The target was a LexA family protein from Desulfobulbus.

Target sequence: MQPPTARDIEIIGRPEASAGVAVALAVASVSAGFPSPAEDYIEQALDLNDLLITNPPATFFVRVTGTSMIEAGIHPDDILAVDRSREARHGDIVIAIVNGELTVKELATTPVLRLIPRNSAYEPIVLREHDDFEIIGKVTGLVRRFR

Starting binder: RIDFEDRAKAIKDFNQLVKDAKENDGFIELEIESDDDYLVTIEYGDDTYYYSFKRIDGKLKLISMEVES

Co-folded model of the target and the binder:
């Protein structure tokens, strides 16, 4: 189903120190002994890995390469945080393997199980009991760098 | 757009909201608008929160916050 030029996502894996994509931003914390001027900055360091990671052993990142979810605000080159520890529910954005290929879609469980693209140019994928598919995890966040 | 007069409270609310969103099916977006400009968007419950940060002298400063229902 997926020609080489129509990939939807690609796996990045664990958070890495790729400064241009997911940057650990350290914000100087007010030391315990100071009267606080903290209103001008975050009191605790802002760490991008902490911001987007709910369960480190179960979290991984993918890069969006396709356009099937643009009406949901997910664009090519976005980095998605995926949590494998969560059971997916109706309406969740999920990462799935369908016929051996990874995709990002909206999960619908009623009236029938299907994966819905958020782009009217694409068709829903109806998932039948005997089809070869797996829901990998729930998308819980994203990182985007403006060009 | 909601103006706020107490940035220290807004920062505490932001940190709590991030924790709550992580624990309760929230969605967190980070947009890197430039080397110094960051927008964090948090979808939690029926609300969407927008927190703008700017790097000034090596530190992130909360610039604005807005909430939509």
């Amino acid at each position: 189903m997926q020609p080489p030029t129509a990939r939807d996502i690609e796996i990045i894996g664990r958070p890495e120190a790729s400064a241009g994509v997911a940057v650990a931003l350290a914000v100087a914390s007010v030391s315990a002994g100071f009267p606080s001027p903290a209103e001008d900055y975050i009191e605790q360091a802002l760490d991008l890995n902490d911001l987007l990671i709910t369960n480190p052993p179960a979290t991984f990142f993918v890069r969006v390469t396709g356009t099937s979810m643009i009406e949901a605000g997910i664009h090519p080159d976005d980095i998605l945080a995926v949590d494998r520890s969560r059971e997916a529910r109706h309406g969740d954005i999920v990462i799935a393997i369908v016929n051996g290929e990874l995709t990002v879609k909206e999960l619908a469980t009623t009236p029938v199980l299907r994966l819905i693209p958020r782009n009217s140019a694409y068709e829903p994928i109806v998932l039948r009991e005997h089809d070869d598919f797996e829901i990998i995890g729930k998308v819980t966040g994203l990182v985007r760098r403006f060009r | 757009r909601i103006d706020f007069e107490d940035r220290a409270k807004a920062i505490k609310d932001f940190n709590q909201l991030v924790k709550d969103a992580k624990e309760n099916d929230g969605f967190i977006e980070l947009e890197i608008e430039s080397d110094d400009d960051y927008l964090v968007t948090i979808e939690y419950g029926d609300d969407t929160y927008y927190y703008s940060f700017k790097r000034i002298d090596g530190k992130l400063k909360l610039i604005s916050m807005e909430v939509e229902s």

Every structure and binding outcome described here was computed; none was measured.

## Step 1: E33F

The substitution E33F, in the binder's first strand, was predicted to improve binding. Glutamate had only grazed target F146, whereas phenylalanine packed against it, plausibly because an aromatic ring offered a better nonpolar surface. The pose also shifted, and binder L30 reached target L51. This design became the parent, the basis for further substitutions.

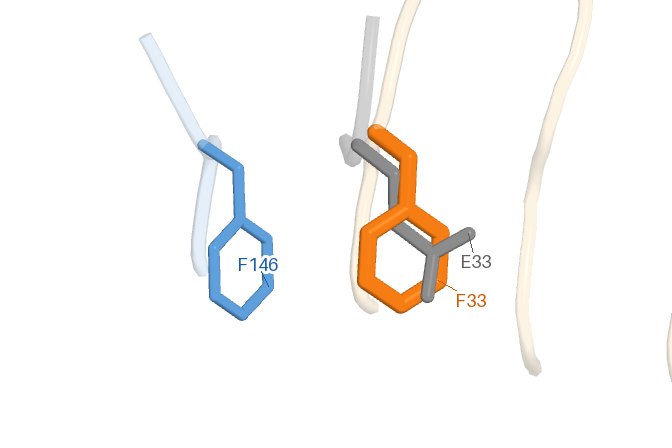
E33F beside target F146, with the old side chain gray, the new one orange and the target blue. Only one of the repeated predictions is pictured each time, with dashes for its possible hydrogen bonds; the text counts only contacts that most of the models share.

## Step 2: A8V, E23I, F33V

Computed binding went down with A8V, E23I and F33V, and the parent was kept. In the binder's helix, V8 brushed target Y41 and the I23 backbone hydrogen-bonded to target R86. V33, however, scarcely reached target F146. Losing the ring packing may have outweighed the additions, though no substitution was isolated.

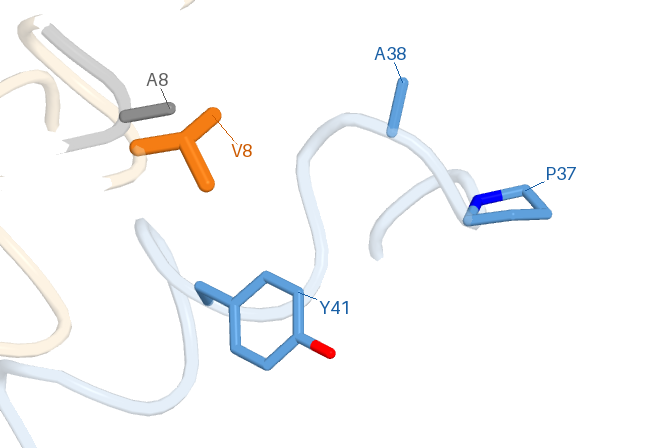
A8V near target P37, A38 and Y41.

## Step 3: D25E, F27T

Together, D25E and F27T were predicted to destabilize the complex and were dropped. In the binder's loop, D25 had formed salt bridges with target R86, R89 and K138; the longer glutamate lost R86. In the first strand, F27 had lain across target V139 through L142, while the small threonine met only T140. Either loss could have mattered, and the pose moved too.

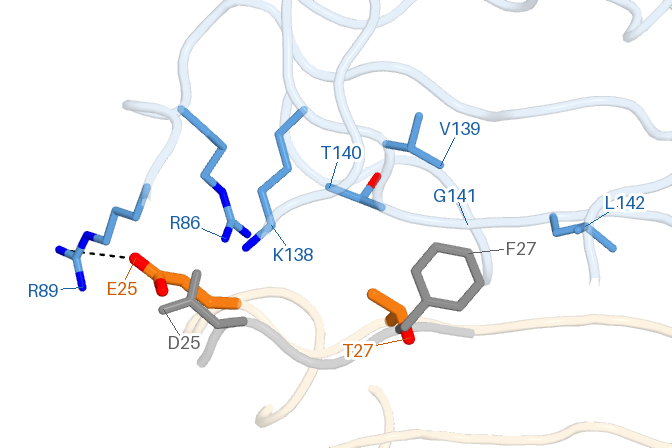
D25E and F27T with target R86, R89 and K138 through L142.

## Step 4: D25S, D35Y

The variant carrying D25S and D35Y underperformed the parent in silico and was set aside. In a shifted pose, S25 hydrogen-bonded to target R89 and K138, but a neutral hydroxyl probably suited this basic patch less than a carboxylate did. Y35, also in a loop, lost the aspartate's marginal contact with target R145.

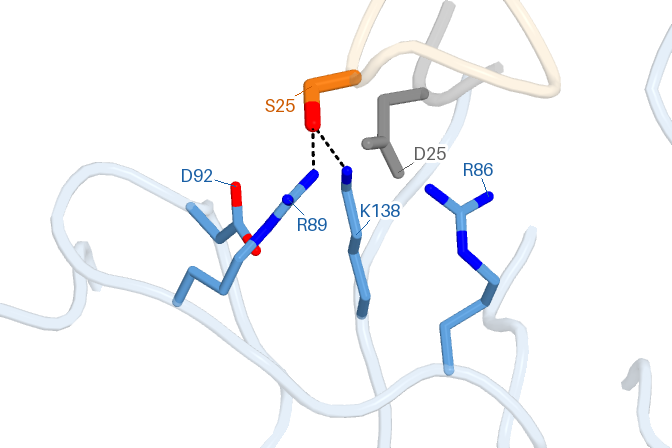
D25S among target R86, R89, D92 and K138.

## Step 5: G26Q, I28Q, Y38L

G26Q, I28Q and Y38L brought a large predicted loss, so the parent stood. The binder could not be placed reliably, leaving its new contacts unknown. I28 had rested against target L51 and L52 while its backbone paired with target T140 and L142; G26 and Y38 had merely skimmed target T140 and V30, respectively. A polar glutamine against leucines was a plausible but unproven cause.

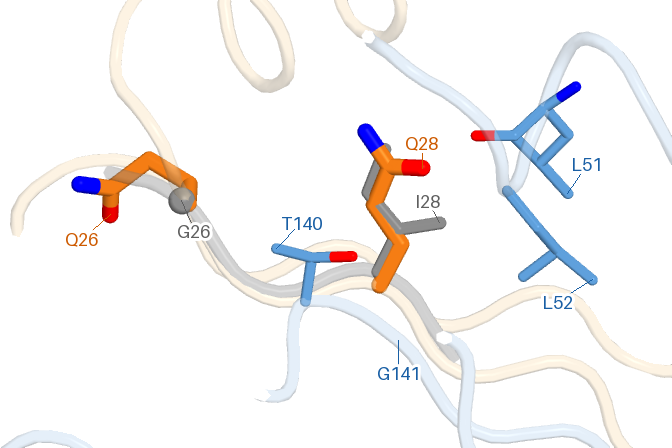
I28Q and G26Q with target L51, L52, T140 and G141.

## Step 6: L30A, I32T

L30A with I32T was predicted to impair binding severely, and neither was kept. No trustworthy pose emerged. In the parent, these first-strand residues had paired with the target backbone at L142, R144 and F146. L30 had also nestled against target L48, L51 and V143, and I32 against target R145. Smaller or more polar side chains may have removed the packing that supported strand pairing.

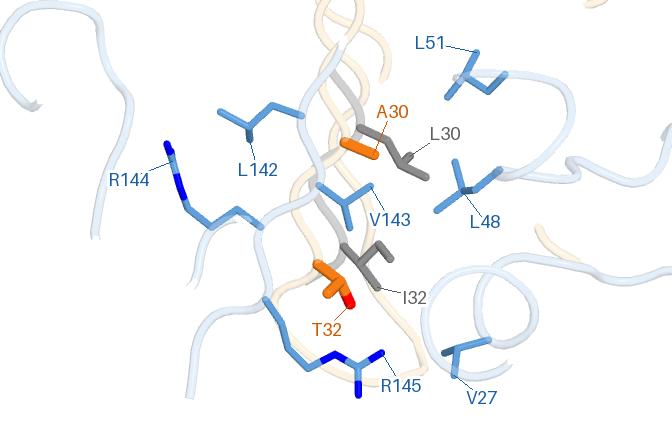
L30A and I32T with target V27, L48, L51 and L142 through R145.

## Step 7: N15R

N15R left computed binding essentially unchanged. The helical asparagine had made no lasting contact, and the longer arginine reached target A45. Touching so small a side chain apparently added little, and N15 stayed.

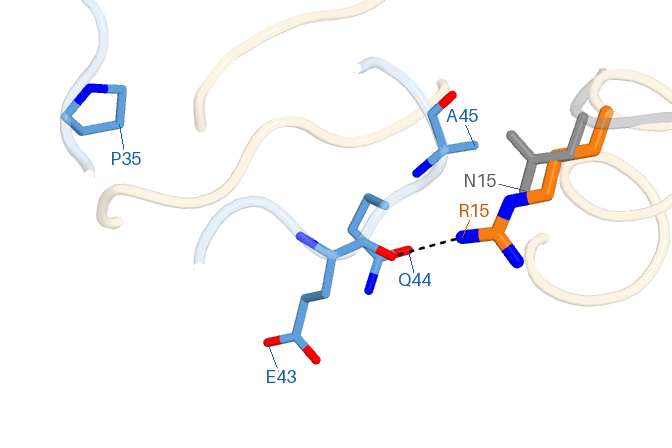
N15R near target P35, E43, Q44 and A45.

## Step 8: F4P, S34N

With F4P and S34N, computed binding went up, and both entered the parent. Position 4, early in the helix, had no stable target contact before or after. N34, unlike the serine, made a backbone hydrogen bond with target F146, extending the strand pairing. As the pose shifted, binder D35 formed a salt bridge with target R147, binder Y38 and L60 met target L48 and V30, respectively, and binder L30 left target L51. The gain could not be assigned to either substitution alone.

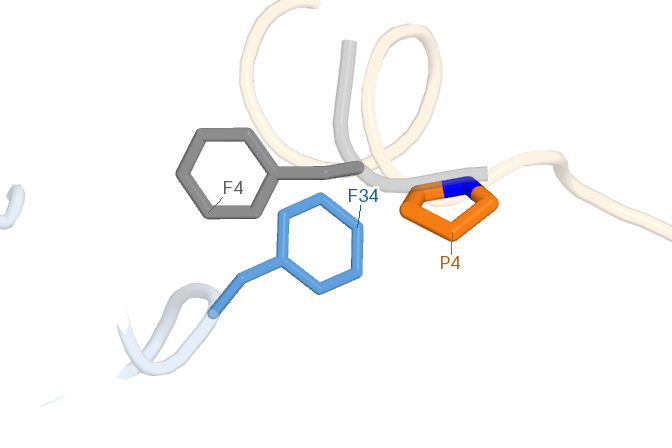
F4P near target F34, with the old binder laid onto the new pose.

## Step 9: F33H

F33H performed about as well as the parent in silico and was not adopted. Histidine still lay against target F146, although binder E31 lost its salt bridge to target R144. Considered alongside glutamate and valine, this suggested that a flat ring was the useful feature at position 33.

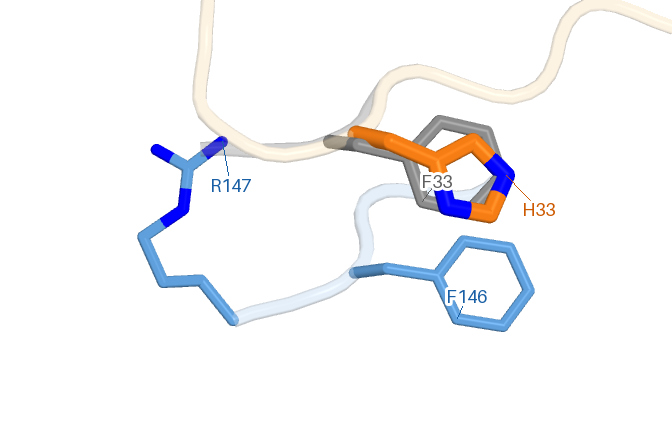
F33H beside target F146 and R147.

## Step 10: F14N, R55K

F14N and R55K were predicted to destabilize the complex greatly and were discarded. From the helix, F14 had packed against target L46 and L48; asparagine instead hydrogen-bonded to target Q44. In the third strand, K55 lost arginine's faint contact with target V27. The binder repositioned, gaining some contacts but losing those of D35 with target R147 and Y38 with target L48, among others. Withdrawing a hydrophobic ring from the leucines seemed the likelier cause, though it was not tested alone.

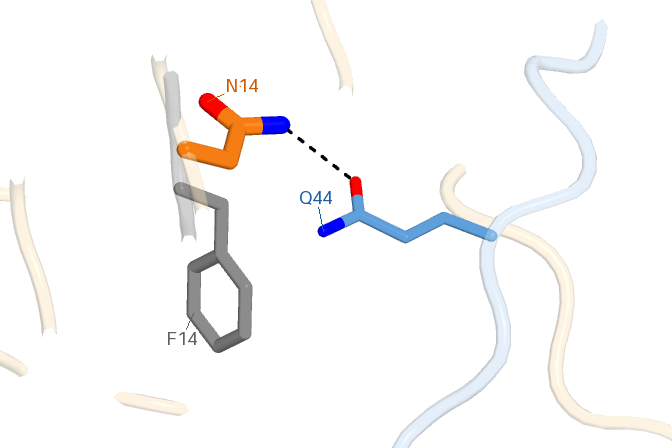
F14N beside target Q44, with the old binder superimposed on the new pose.

## Step 11: N24G, E29K, Y38F

The combination of N24G, E29K and Y38F outperformed the parent in silico and replaced it. The G24 backbone gained a hydrogen bond to target R86, perhaps because glycine let the loop bend more freely. In the second strand, F38 gave up tyrosine's hydrogen bond to the target V27 backbone but stayed against target V27, A28 and L48. K29 still contacted target L142, while bringing a like charge near target R144. Binder N34 lost its backbone pairing and D35 its salt bridges, so the contacts did not readily explain the gain.

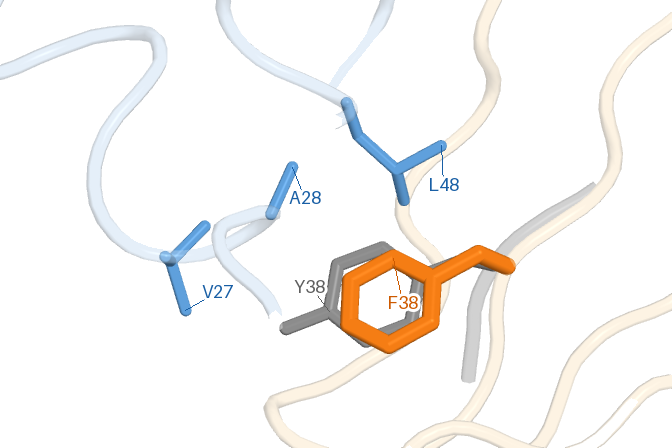
Y38F with target V27, A28 and L48.

## Step 12: E5K, R55L

E5K plus R55L produced no clear predicted gain or loss, and the parent remained. Neither residue at helix position 5 engaged the target steadily. L55 lost arginine's hydrogen bonds to the backbone of target V27 and S29, while binder N34 paired again with target F146, possibly compensating.

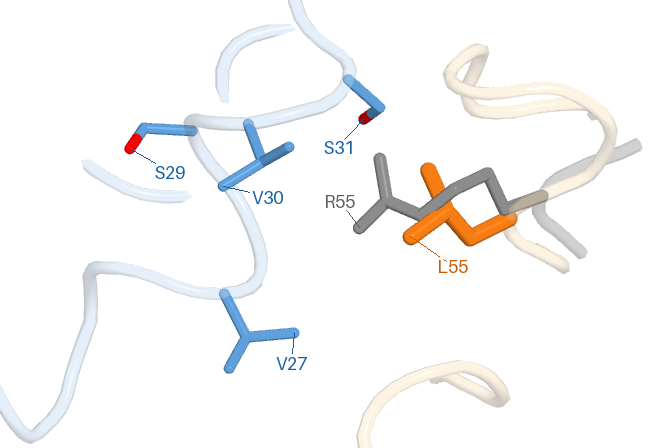
R55L near target V27, S29, V30 and S31.

## Step 13: K22L, G24D

K22L and G24D were predicted to impair binding and were not retained. In the helix, L22 preserved packing with target L51 and T54 and a backbone bond to target R86. Lacking lysine's amino group, it lost the hydrogen bonds to the backbone of target D50, L51 and I53. D24 also gave up glycine's bond to target R86, so either substitution could have been responsible.

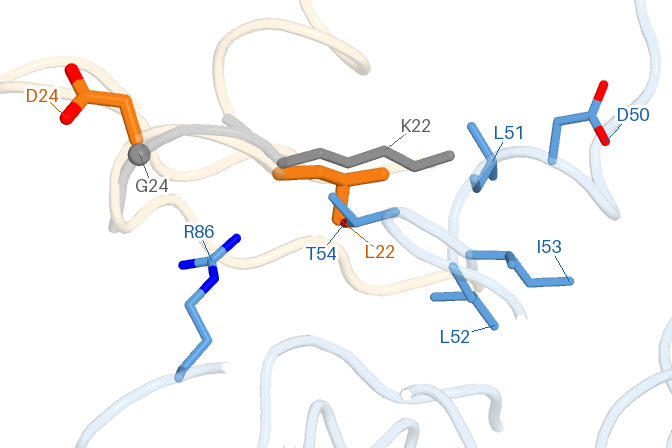
K22L and G24D with target D50 through T54 and R86.

## Step 14: K61L

Computed binding held roughly level with K61L, which was not carried forward. The fourth-strand lysine had lacked a steady partner, and leucine only grazed target F34. Binder K59 lost its hydrogen bond to that residue's backbone, at no evident cost.

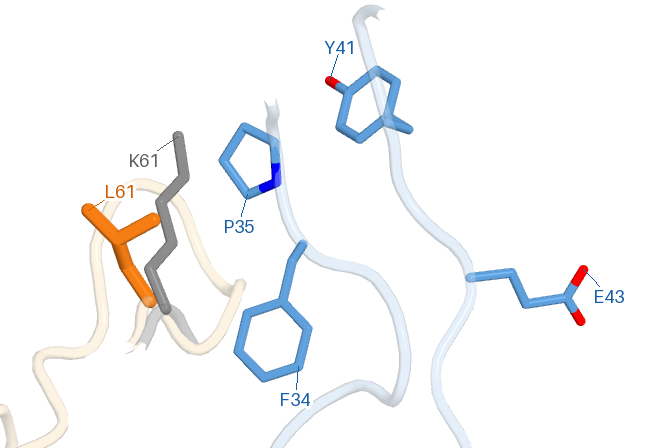
K61L near target F34, P35, Y41 and E43.

## Step 15: R55L

On its own, R55L roughly matched the parent in silico, and R55 stayed. The hydrogen bonds to target V27 and S29 again disappeared, as did that of binder K59 to target F34. In the adjusted pose, binder N34 paired with target F146 and binder D35 bridged to target R145, suggesting that these polar contacts could be traded.

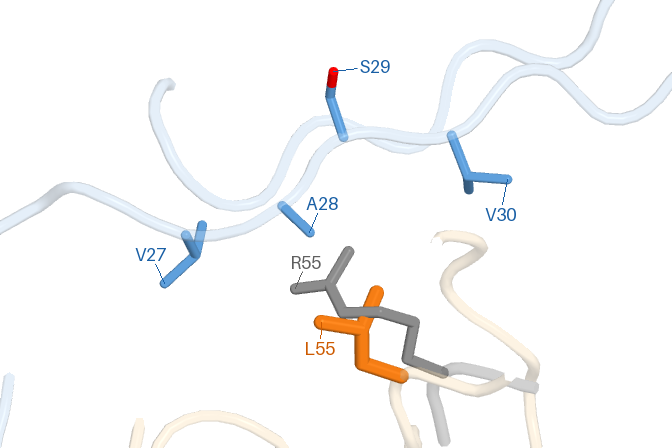
R55L with target V27, A28, S29 and V30.

## Step 16: F27L

F27L gave a predicted loss, and the parent was retained. Leucine covered target V139, T140 and G141 but not L142, and binder K59 and L60 lost contact with target F34 and L48, respectively. Hydrophobicity alone seemed insufficient here: like threonine earlier, leucine lacked the ring's reach.

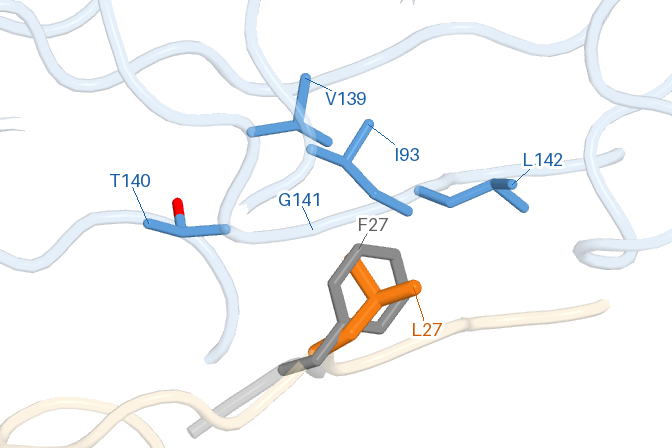
F27L with target I93 and V139 through L142.

## The resulting design

The best design came from step 11 and far outperformed the starting binder in silico, with a confidently predicted interface. It carried F4P, N24G, E29K, E33F, S34N and Y38F.

Final binder: RIDPEDRAKAIKDFNQLVKDAKEGDGFIKLEIFNDDDFLVTIEYGDDTYYYSFKRIDGKLKLISMEVES

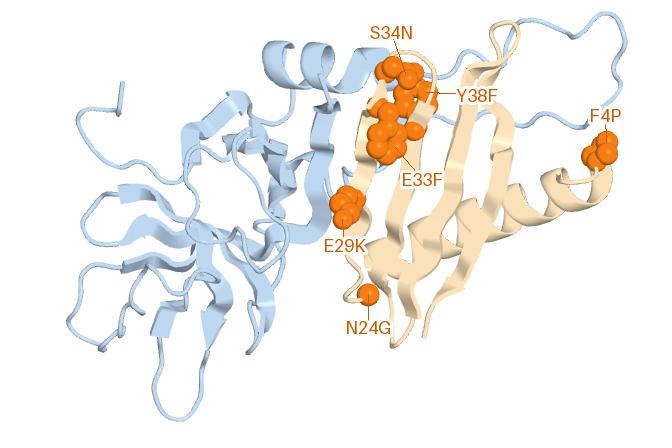
The final complex, with the target pale blue, the binder pale orange and side chains that differ from the start as orange spheres.

## What the predictions favored

The predictions favored a binder strand paired with the target backbone from T140 to F146 and supported by substantial nonpolar side chains. These were phenylalanine at 27, the aliphatic I28, L30 and I32, and a ring at 33 against target F146. Binder F14, V18, F38 and V40 covered the neighboring hydrophobic surface around target L46, L48 and L51, although V18 and V40 were never varied.

The favored polar features were binder D25 facing target R86, R89 and K138, and binder K22 reaching the target backbone near D50, possibly helped by glycine at 24. Binder positions 5, 15, 55 and 61 tolerated the substitutions tried without benefiting from them.

The predictions argued against removing the ring at binder position 27 or disturbing K22 and D25. Above all, they argued against small or polar replacements at binder positions 14, 28, 30 and 32, which accompanied the largest predicted losses, though always in combined substitutions.